Scientist: The target is the winged helix DNA-binding domain-containing protein from Pseudomonadota, and the binder is a nanobody. Both are numbered sequentially along the chains shown, not by an antibody scheme.
Target: MNLHFDEMISAPCRLGILATLVPGIPVSFTEMKTATSLSDGNLHVQTRKLADVGYIRIDKVKRGRRSVTEFQITELGLDRLKLYVMKLKQVLDGATGETRPAGGSRPRDDSAVWA
Starting nanobody: QVQLVESGGGLVQAGGSLRLSCAVSGRISSTDLVGWFRQAPGKEREFVAGILWSSGKTYVADSAKGRFTISRDNAKNSVYLQMDSLKPEDTALYYCAADVPEDSSSGPYGSIKPYWGQGTQVTVSS

Structure prediction before any mutation:
């Protein structure tokens, strides 16, 4: 059976945007540029794509006399990112539905320690 | 191929209700997330609500919480959006969409690809 990866998440630019938003705190356009090193135009395009599928929310908020664009991950976006990560772990473990404990002389823990 | 057919749109007064339907056909057992998006004139398309086909877990955008409910009927292969307490701001073309896993023909890894319906118009008069 093939594993299926979400193409919206797989793109390096969009993965970086989502990773920055994982804490669940709103991130401004300027802060996101710093975190991802994306150009203004590219960041605008990529965040719009994520918003179009419901993975992030884009808000304009007043900060003093200025209007600031902020991004926040949605519950859907976070759940889809978690699913993406779980699928990637399946590849790393070499078996569907299993996790690999740390090798060698590491503690003999299940995957819950590593999550 | 997955096919999505929307119905149930129309004209309604503010405060009224409509129920949108999305009939899903084709690779139904492969369908993962089915949801509703909307696009008002001059605005960007936005997510409204979604439901995971397998588990029934739902997601509802903040603008629709408390007013819109998404549900599914596996026997009819359909997803419904019940829209209550409608406002003029809800006026939009509503699209059904589905995320469908696609196998690779030459390898062990595939992708998830969105499929879109044609849309159904909802107009809320004040």
């Amino acid at each position: 059976m093939n594993l299926h990866f979400d193409e919206m998440i797989s793109a390096p630019c969009r993965l970086g945007i989502l990773a920055t938003l994982v804490p669940g705190i709103p991130v401004s356009f300027t802060e996101m540029k710093t975190a991802t090193s994306l150009s203004d135009g590219n960041l605008h395009v990529q965040t719009r794509k994520l918003a179009d599928v419901g993975y992030i929310r884009i808000d304009k908020v007043k900060r003093g006399r200025r209007s600031v664009t902020e991004f926040q991950i949605t519950e859907l976006g976070l759940d889809r990112l978690k699913l993406y990560v779980m699928k990637l772990k399946q590849v790393l473990d070499g078996a569907t539905g299993e996790t690999r404990p740390a090798g060698g002389s590491r503690p003999r823990d299940d995957s819950a320690v590593w999550a | 191929q997955v096919q999505l057919v929307e119905s149930g749109g129309g004209l309604v007064q503010a405060g009224g209700s409509l129920r949108l339907s999305c009939a899903v056909s084709g690779r139904i057992s492969s369908t993962d997330l089915v949801g509703w998006f909307r696009q008002a004139p001059g605005k960007e398309r936005e997510f409204v609500a979604g439901i995971l086909w397998s588990s029934g877990k739902t997601y509802v955008a903040d603008s629709a919480k408390g007013r819109f409910t998404i549900s599914r009927d596996n026997a009819k292969n359909s997803v419904y959006l019940q829209m209550d307490s409608l406002k003029p701001e809800d006026t939009a073309l509503y699209y059904c969409a589905a995320d469908v896993p696609e196998d690779s023909s030459s390898g062990p890894y595939g992708s998830i690809k969105p499929y879109w319906g044609q849309g159904t118009q909802v107009t809320v008069s004040s």
Structures and binding verdicts alike are computed, each verdict resting on a predicted interface score and not on a measurement. The first design makes one replacement in the CDR3 loop, D to H at position 99. What happens?

Colleague: It is predicted to improve binding, so H99 is carried forward. D99 forms a salt bridge with the target's R80, while H99 gives that up and packs on the target's V53. The binder also shifts. Its R45 gains a salt bridge with the target's D52 and a backbone hydrogen bond to R48, and its F37 reaches G54, but K57 loses a salt bridge with E75. One likely reason the loss at 99 is affordable is that the binder's D32 still pairs with R80. The shift means the gain can't be pinned on the V53 contact alone.

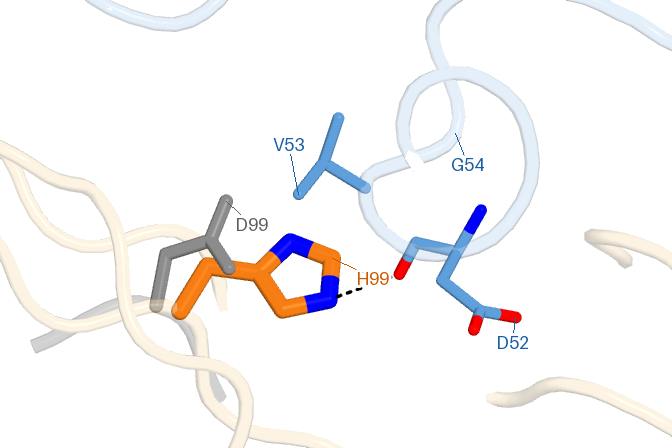
The D to H replacement at position 99, old side chain gray and new one orange, with the target's D52, V53 and G54 in blue and the old binder laid onto the new pose. Throughout, dashed lines are the polar contacts of just the one model drawn; the text goes by what most predictions agree on, which may be fewer bonds.

Scientist: Next is L to D at position 33, in CDR1, on the working design with H99. How does an acid do there?

Colleague: It ranks worse, and the working design stays as it is. L33 packs on the target's L76, in a helix. D33 drops that contact and makes a salt bridge with R80 instead. Since D32 next door already pairs with R80, the extra negative charge is probably redundant, and charge is costly to bury.

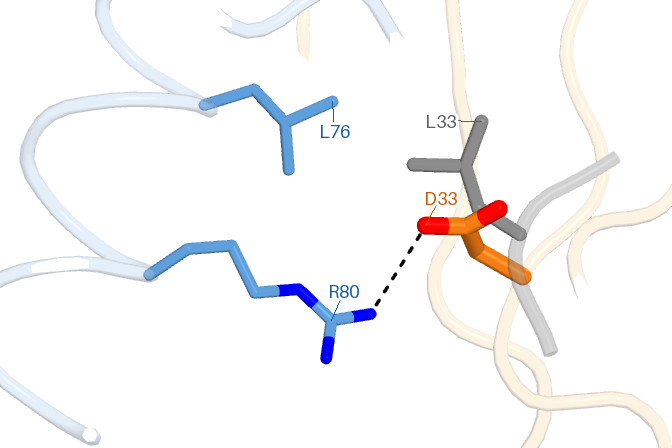
The L to D replacement at position 33, with the target's L76 and R80.

Scientist: Now CDR2, with Y to N at position 59. What does the tyrosine do, and can asparagine stand in?

Colleague: By the model, this design is much less likely to bind. Y59 lies along one target helix, packing on E75, L76 and D79 and hydrogen bonding to D79. With N59 the prediction settles on no reliable pose, so there are no new contacts to read. A plausible reason is size: asparagine is small and polar, and has no ring to cover that stretch of helix.

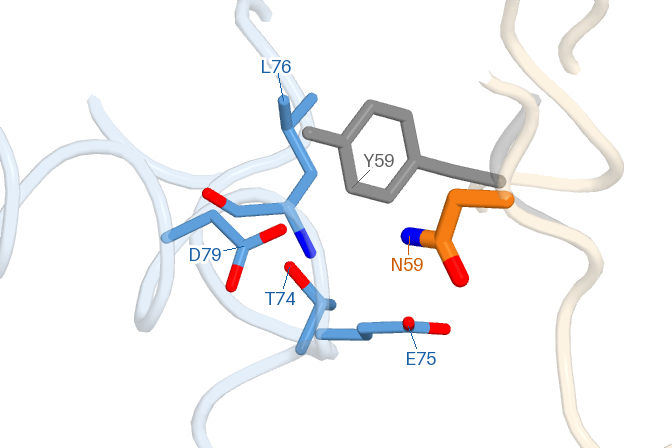
The Y to N replacement at position 59, with the target's T74, E75, L76 and D79 and the variant laid onto the earlier design's pose.

Scientist: Back to position 33, this time L to Y. Does an aromatic residue suit the spot?

Colleague: It ranks level with the working design, so L33 stays. Y33 keeps the contact with the target's L76, adds packing on Y55 and R80, and its side chain hydrogen bonds to the backbone of V53. The binder moves, though. K57 regains its salt bridge with E75 and H99 now meets D6 and M8, while R45 loses D52 and P108 loses both its packing on F5 and its backbone hydrogen bond with it. The gains and losses may simply offset each other.

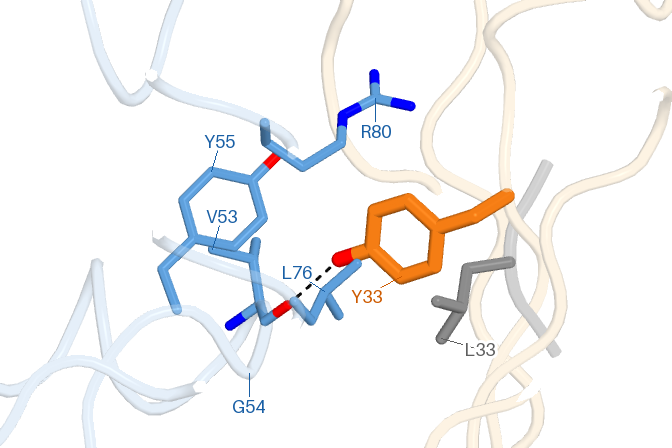
The L to Y replacement at position 33, with the target's V53, G54, Y55, L76 and R80.

Scientist: Also in CDR1, T to E at position 31. What does a negative charge do here?

Colleague: It underperforms the working design in silico and is dropped. T31 offers a backbone hydrogen bond to the target's R80. E31 keeps that and adds a salt bridge with K87, which looks like an improvement locally. Elsewhere the pose shifts: K57 pairs with E75 and H99 meets Y55, but F37 loses G54 and P108 loses F5. The contacts don't settle why the balance is negative; the added salt bridge evidently doesn't make up for the rest.

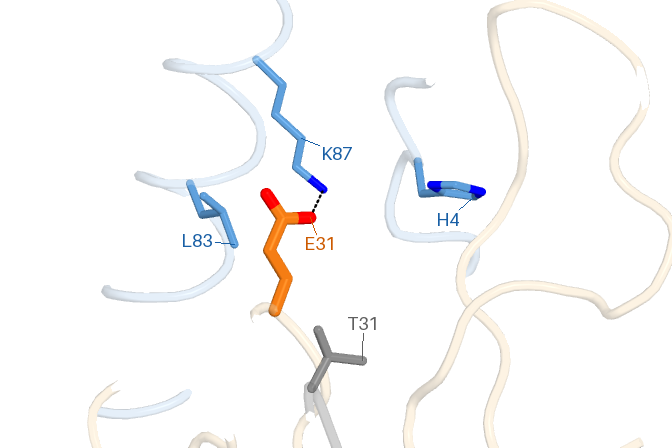
The T to E replacement at position 31, with the target's H4, L83 and K87.

Scientist: Position 59 again, now Y to L. Is a greasy side chain enough against that helix?

Colleague: Not in the predictions, where binding is badly impaired. L59 still packs on the target's L76, but it loses E75, D79 and the hydrogen bond. The binder's D62 ends up near E75, like charge facing like. F37 loses D52, and R45 loses its links to both R48 and D52. Leucine can match L76 but has no polar group for D79, which probably accounts for part of the drop.

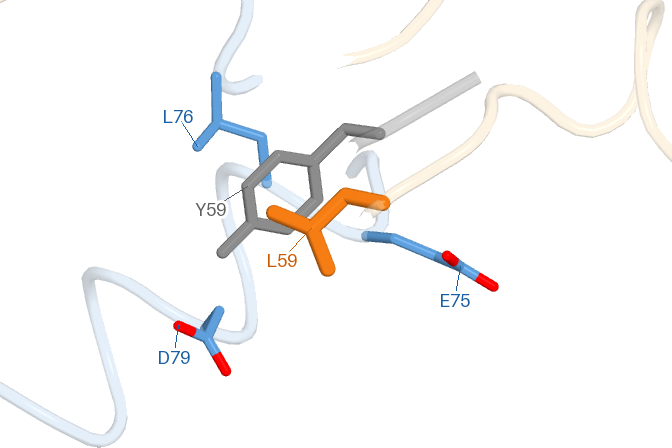
The Y to L replacement at position 59, with the target's E75, L76 and D79.

Scientist: And Y to M at the same position? Methionine is longer and more flexible.

Colleague: That also ranks worse, though the fall is not as steep as with leucine. M59 packs on E75 and L76 but not on D79, and the hydrogen bond is gone. The pose shifts, bringing H99 to Y55 and giving P101 and D103 contacts with H4. The binder's framework again loses R45's links to R48 and D52, and F37's contact with D52. Methionine's extra length may recover some of the helix, but it is no more able than leucine to satisfy D79.

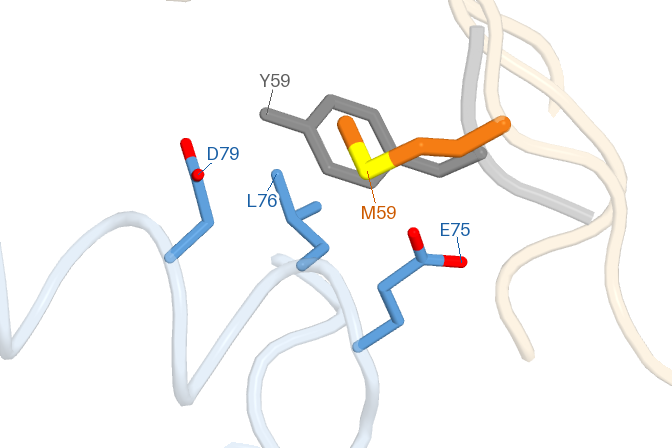
The Y to M replacement at position 59, with the target's E75, L76 and D79.

Scientist: Then Y to F at position 59, which keeps the ring and removes only the hydroxyl. Does that matter?

Colleague: It does by the model: this design is less likely to bind than the working one. F59 packs on the same three target residues, E75, L76 and D79, but the hydrogen bond to D79 is lost. That points to the hydroxyl being useful beside an acidic residue. The case isn't clean, because the pose also shifts and CDR3 loses two backbone hydrogen bonds, P108 with F5 and G110 with E7.

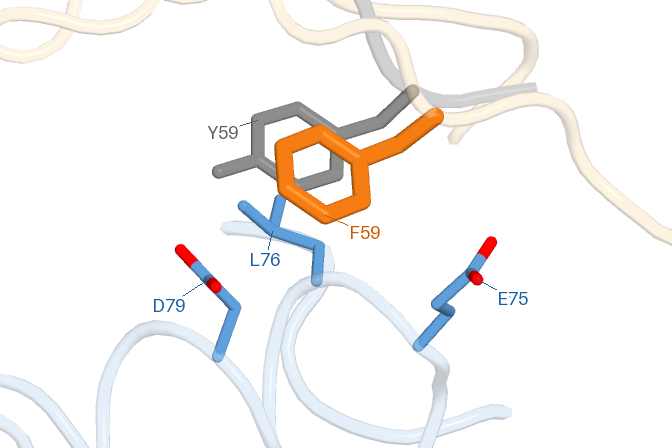
The Y to F replacement at position 59, with the target's E75, L76 and D79.

Scientist: Turning to CDR3, P to Y at position 108. What does proline contribute?

Colleague: Little that tyrosine can't replace, it seems, as the two designs rank about the same. P108 packs on the target's F5 and shares a backbone hydrogen bond with it. Y108 keeps the backbone bond and loses the packing. The side chain here may matter less than the backbone link, and P108 stays in the working design.

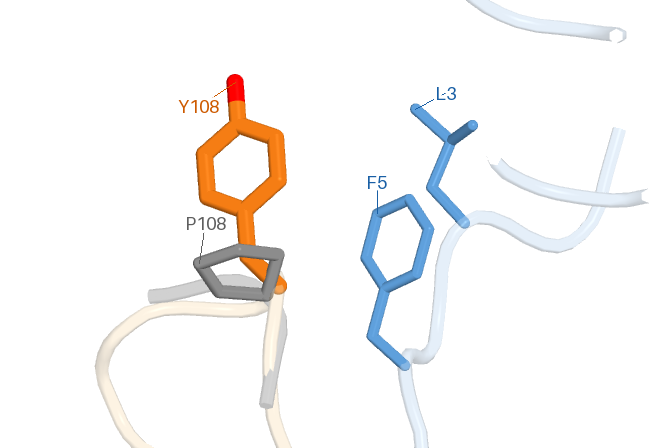
The P to Y replacement at position 108, with the target's L3 and F5.

Scientist: Position 59 once more, with Y to H. Histidine has a ring and can hydrogen bond. Is that sufficient?

Colleague: Its predicted binding is far weaker. H59 reproduces every listed contact of Y59, including the hydrogen bond to D79, so the contacts at this position don't explain the result. Other changes come with a shifted pose: F37 loses G54, R45 loses D52 and P108 loses its backbone bond with F5, while H99 gains Y55 and P101 gains H4. Histidine's ring is smaller and more polar than tyrosine's, which may make it a poorer cover for L76.

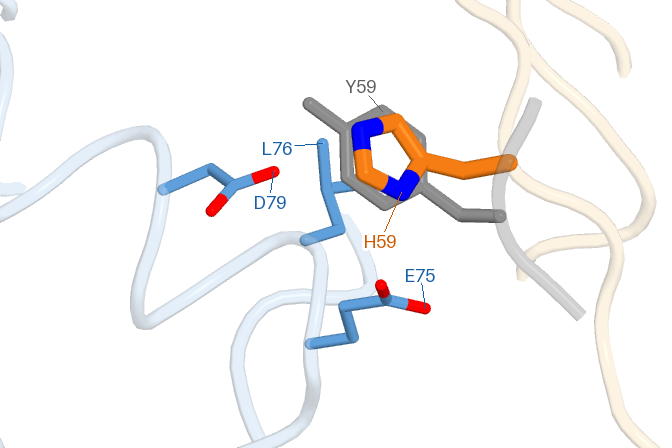
The Y to H replacement at position 59, with the target's E75, L76 and D79.

Scientist: Next door to P108, Y to F at position 109. Does losing a hydroxyl hurt here too?

Colleague: No, this one outperforms the working design in silico, and F109 joins H99 in it. Y109 packs on the target's F5 and S10, and F109 packs on the same two. The tyrosine hydroxyl has no listed hydrogen bond, so removing it may spare the cost of burying an unpaired polar group. Position 59 differs in that its hydroxyl has D79 as a partner.

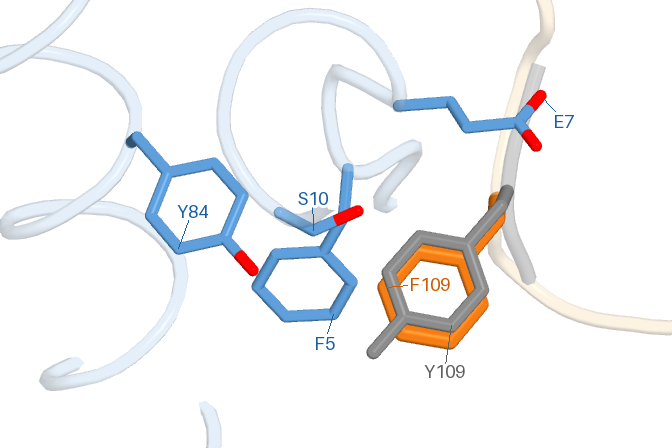
The Y to F replacement at position 109, with the target's F5, E7, S10 and Y84.

Scientist: With H99 and F109 both in place, P to G at position 108. Can the loop do without a side chain there?

Colleague: It ranks worse. G108 loses both the packing on F5 and the backbone hydrogen bond, leaving only slight contact with the target's M1 and L3. The pose shifts: F47 reaches L76, H99 reaches Y55 and P101 reaches H4, but R45 loses D52, H99 loses V53 and F109 loses S10. Tyrosine at 108 kept the backbone bond and held level, so losing that bond may be part of the problem, perhaps because glycine leaves the loop too flexible.

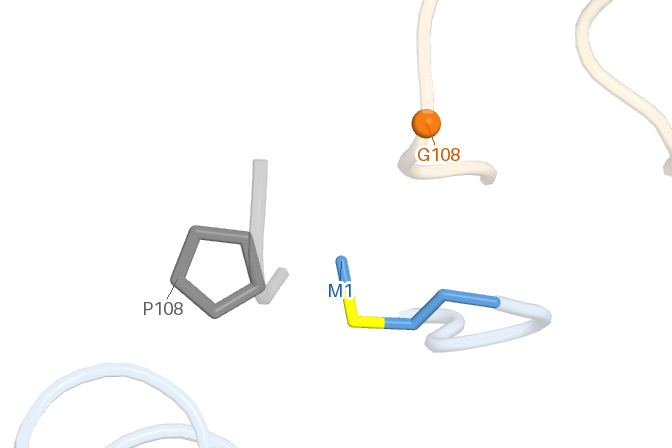
The P to G replacement at position 108, with the target's M1 and the old binder laid onto the new pose.

Scientist: Back to position 99, with H to R. What does a full positive charge do?

Colleague: It is predicted to impair binding. H99 packs on V53, whereas R99 forms a salt bridge with the target's D6 but sits close to R80, positive against positive. That repulsion may cancel what D6 offers. The shifted pose also gains contacts from F47 to L76, P101 to H4 and D103 to N2, and loses R45 to D52, P108's backbone bond with F5, and F109 to S10.

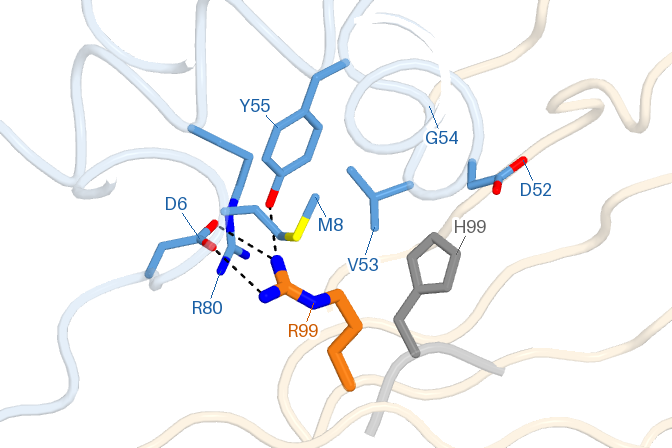
The H to R replacement at position 99, with the target's D6, M8, D52, V53, G54, Y55 and R80.

Scientist: And H to Q at position 99, polar but uncharged?

Colleague: That ranks worse as well. Q99 hydrogen bonds to the target's R80 and gives up the packing on V53. The pose shifts, with no other contact change of note. Glutamine has no ring to lay against V53, and a new bond to R80, already paired with D32, may add little.

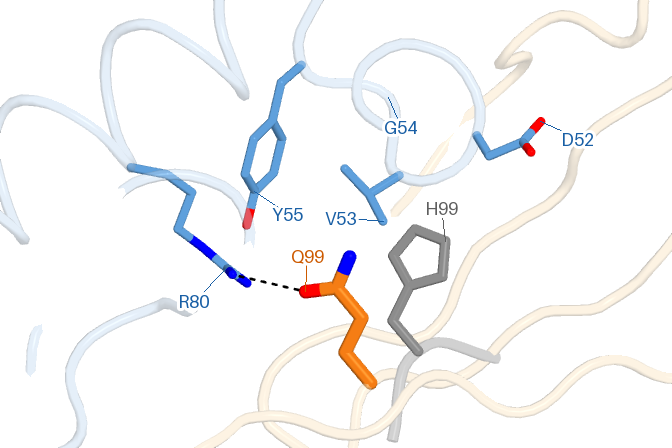
The H to Q replacement at position 99, with the target's D52, V53, G54, Y55 and R80.

Scientist: Further along CDR3, I to M at position 112. How sensitive is that spot?

Colleague: Very, by the model, which ranks this design far below the working one. Yet I112 only grazes the target's D6, M8 and Y55, and M112 actually packs on H4 and D6. The one listed loss is G110's backbone hydrogen bond with E7. These contacts don't account for so large a drop.

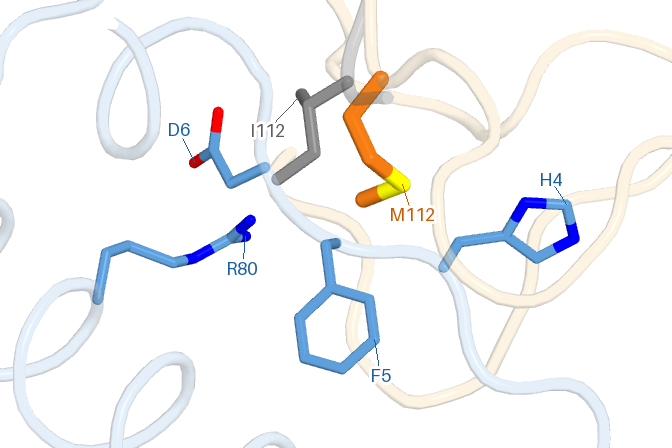
The I to M replacement at position 112, with the target's H4, F5, D6 and R80 and the old binder laid onto the new pose.

Scientist: Beside it, S to L at position 111. Is there room for something larger?

Colleague: The larger residue makes predicted binding worse. S111 has only light contact with the target's E7, while L111 packs on F5 and E7. Around it the pose shifts: F47 gains L76 and P101 gains H4, but R45 loses D52, E44 sits near D52 with like charge, P108 loses its backbone bond with F5 and F109 loses S10. A bulky, greasy side chain beside a charged glutamate is probably a poor match.

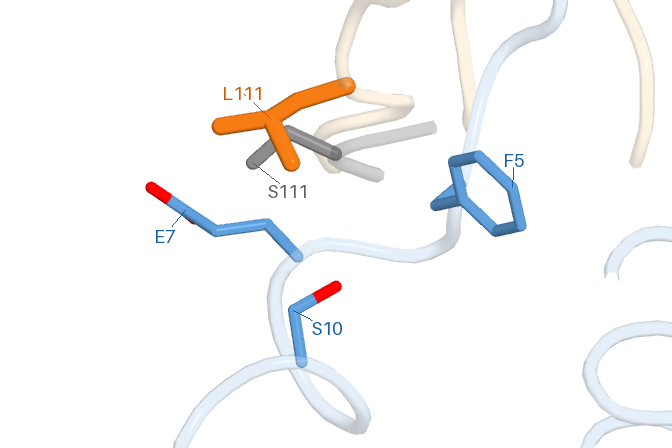
The S to L replacement at position 111, with the target's F5, E7 and S10 and the old binder laid onto the new pose.

Scientist: Position 33 again, L to V, a modest trim. Does the contact with L76 hold?

Colleague: The contact goes, but the ranking hardly changes, and L33 stays. V33 just grazes the target's R80. Since Y59 still covers L76, leucine's own contact there may be worth little.

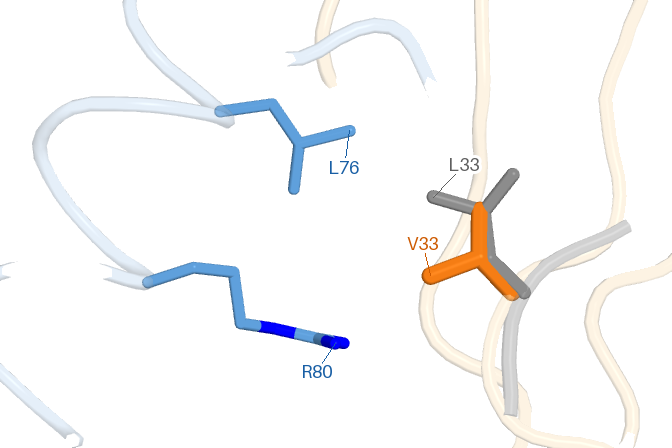
The L to V replacement at position 33, with the target's L76 and R80.

Scientist: And Y to H at position 59, repeated now that F109 is in the working design. Does the new background rescue it?

Colleague: It doesn't: the design is again far less likely to bind, by the model. This time H59 has no dependable pose, so its contacts can't be compared with Y59's packing and hydrogen bond. Two backgrounds giving the same large drop suggest histidine is a poor substitute here, whatever the cause.

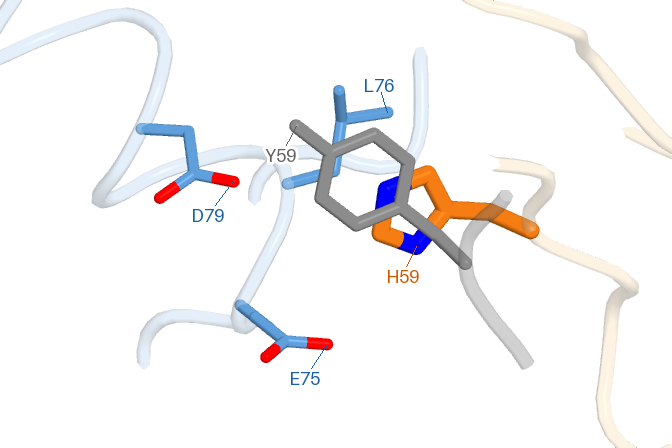
The Y to H replacement at position 59, with the target's E75, L76 and D79.

Scientist: Which design ends up on top?

Colleague: The one with two replacements, D to H at position 99 and Y to F at position 109. It ranks better than the start, though its interface is predicted with only moderate confidence.
Final nanobody: QVQLVESGGGLVQAGGSLRLSCAVSGRISSTDLVGWFRQAPGKEREFVAGILWSSGKTYVADSAKGRFTISRDNAKNSVYLQMDSLKPEDTALYYCAAHVPEDSSSGPFGSIKPYWGQGTQVTVSS

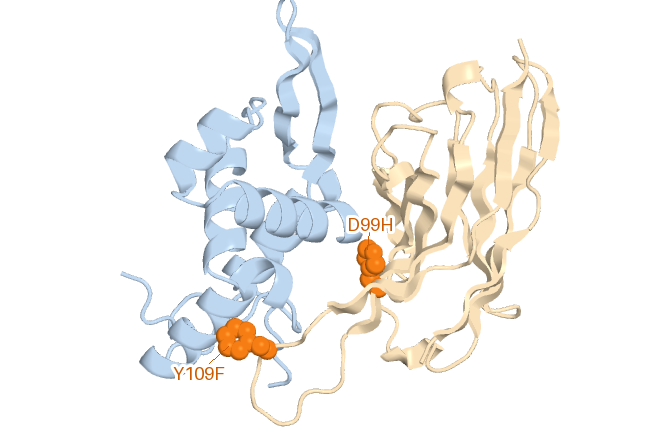
The whole final complex, target in pale blue and binder in pale orange, with the side chains that differ from the start as orange spheres.

Scientist: So what does this target want from a binder?

Colleague: Above all, the predictions favor a tyrosine at 59, against the helix carrying E75, L76 and D79. It needs a broad aromatic face plus a hydroxyl for D79; phenylalanine, methionine, leucine, histidine and asparagine all rank lower, the last three by a wide margin.

At 99, near V53, they favor histidine over aspartate, arginine or glutamine, though the pose moved each time. With D32 already on R80, more acid nearby looks unhelpful, as D33 suggests, and so does a positive charge close to R80. Position 33 otherwise tolerates leucine, valine or tyrosine.

Where CDR3 meets F5 and S10, a plain aromatic ring suits 109. At 108, proline and tyrosine rank alike and glycine lower, so the backbone link to F5 seems worth protecting. Keep 111 small and polar rather than greasy next to E7, and leave I112 alone, even though its contacts don't say why. Finally, a new salt bridge is no guarantee: those made by D33, E31 and R99 all came with worse predicted binding.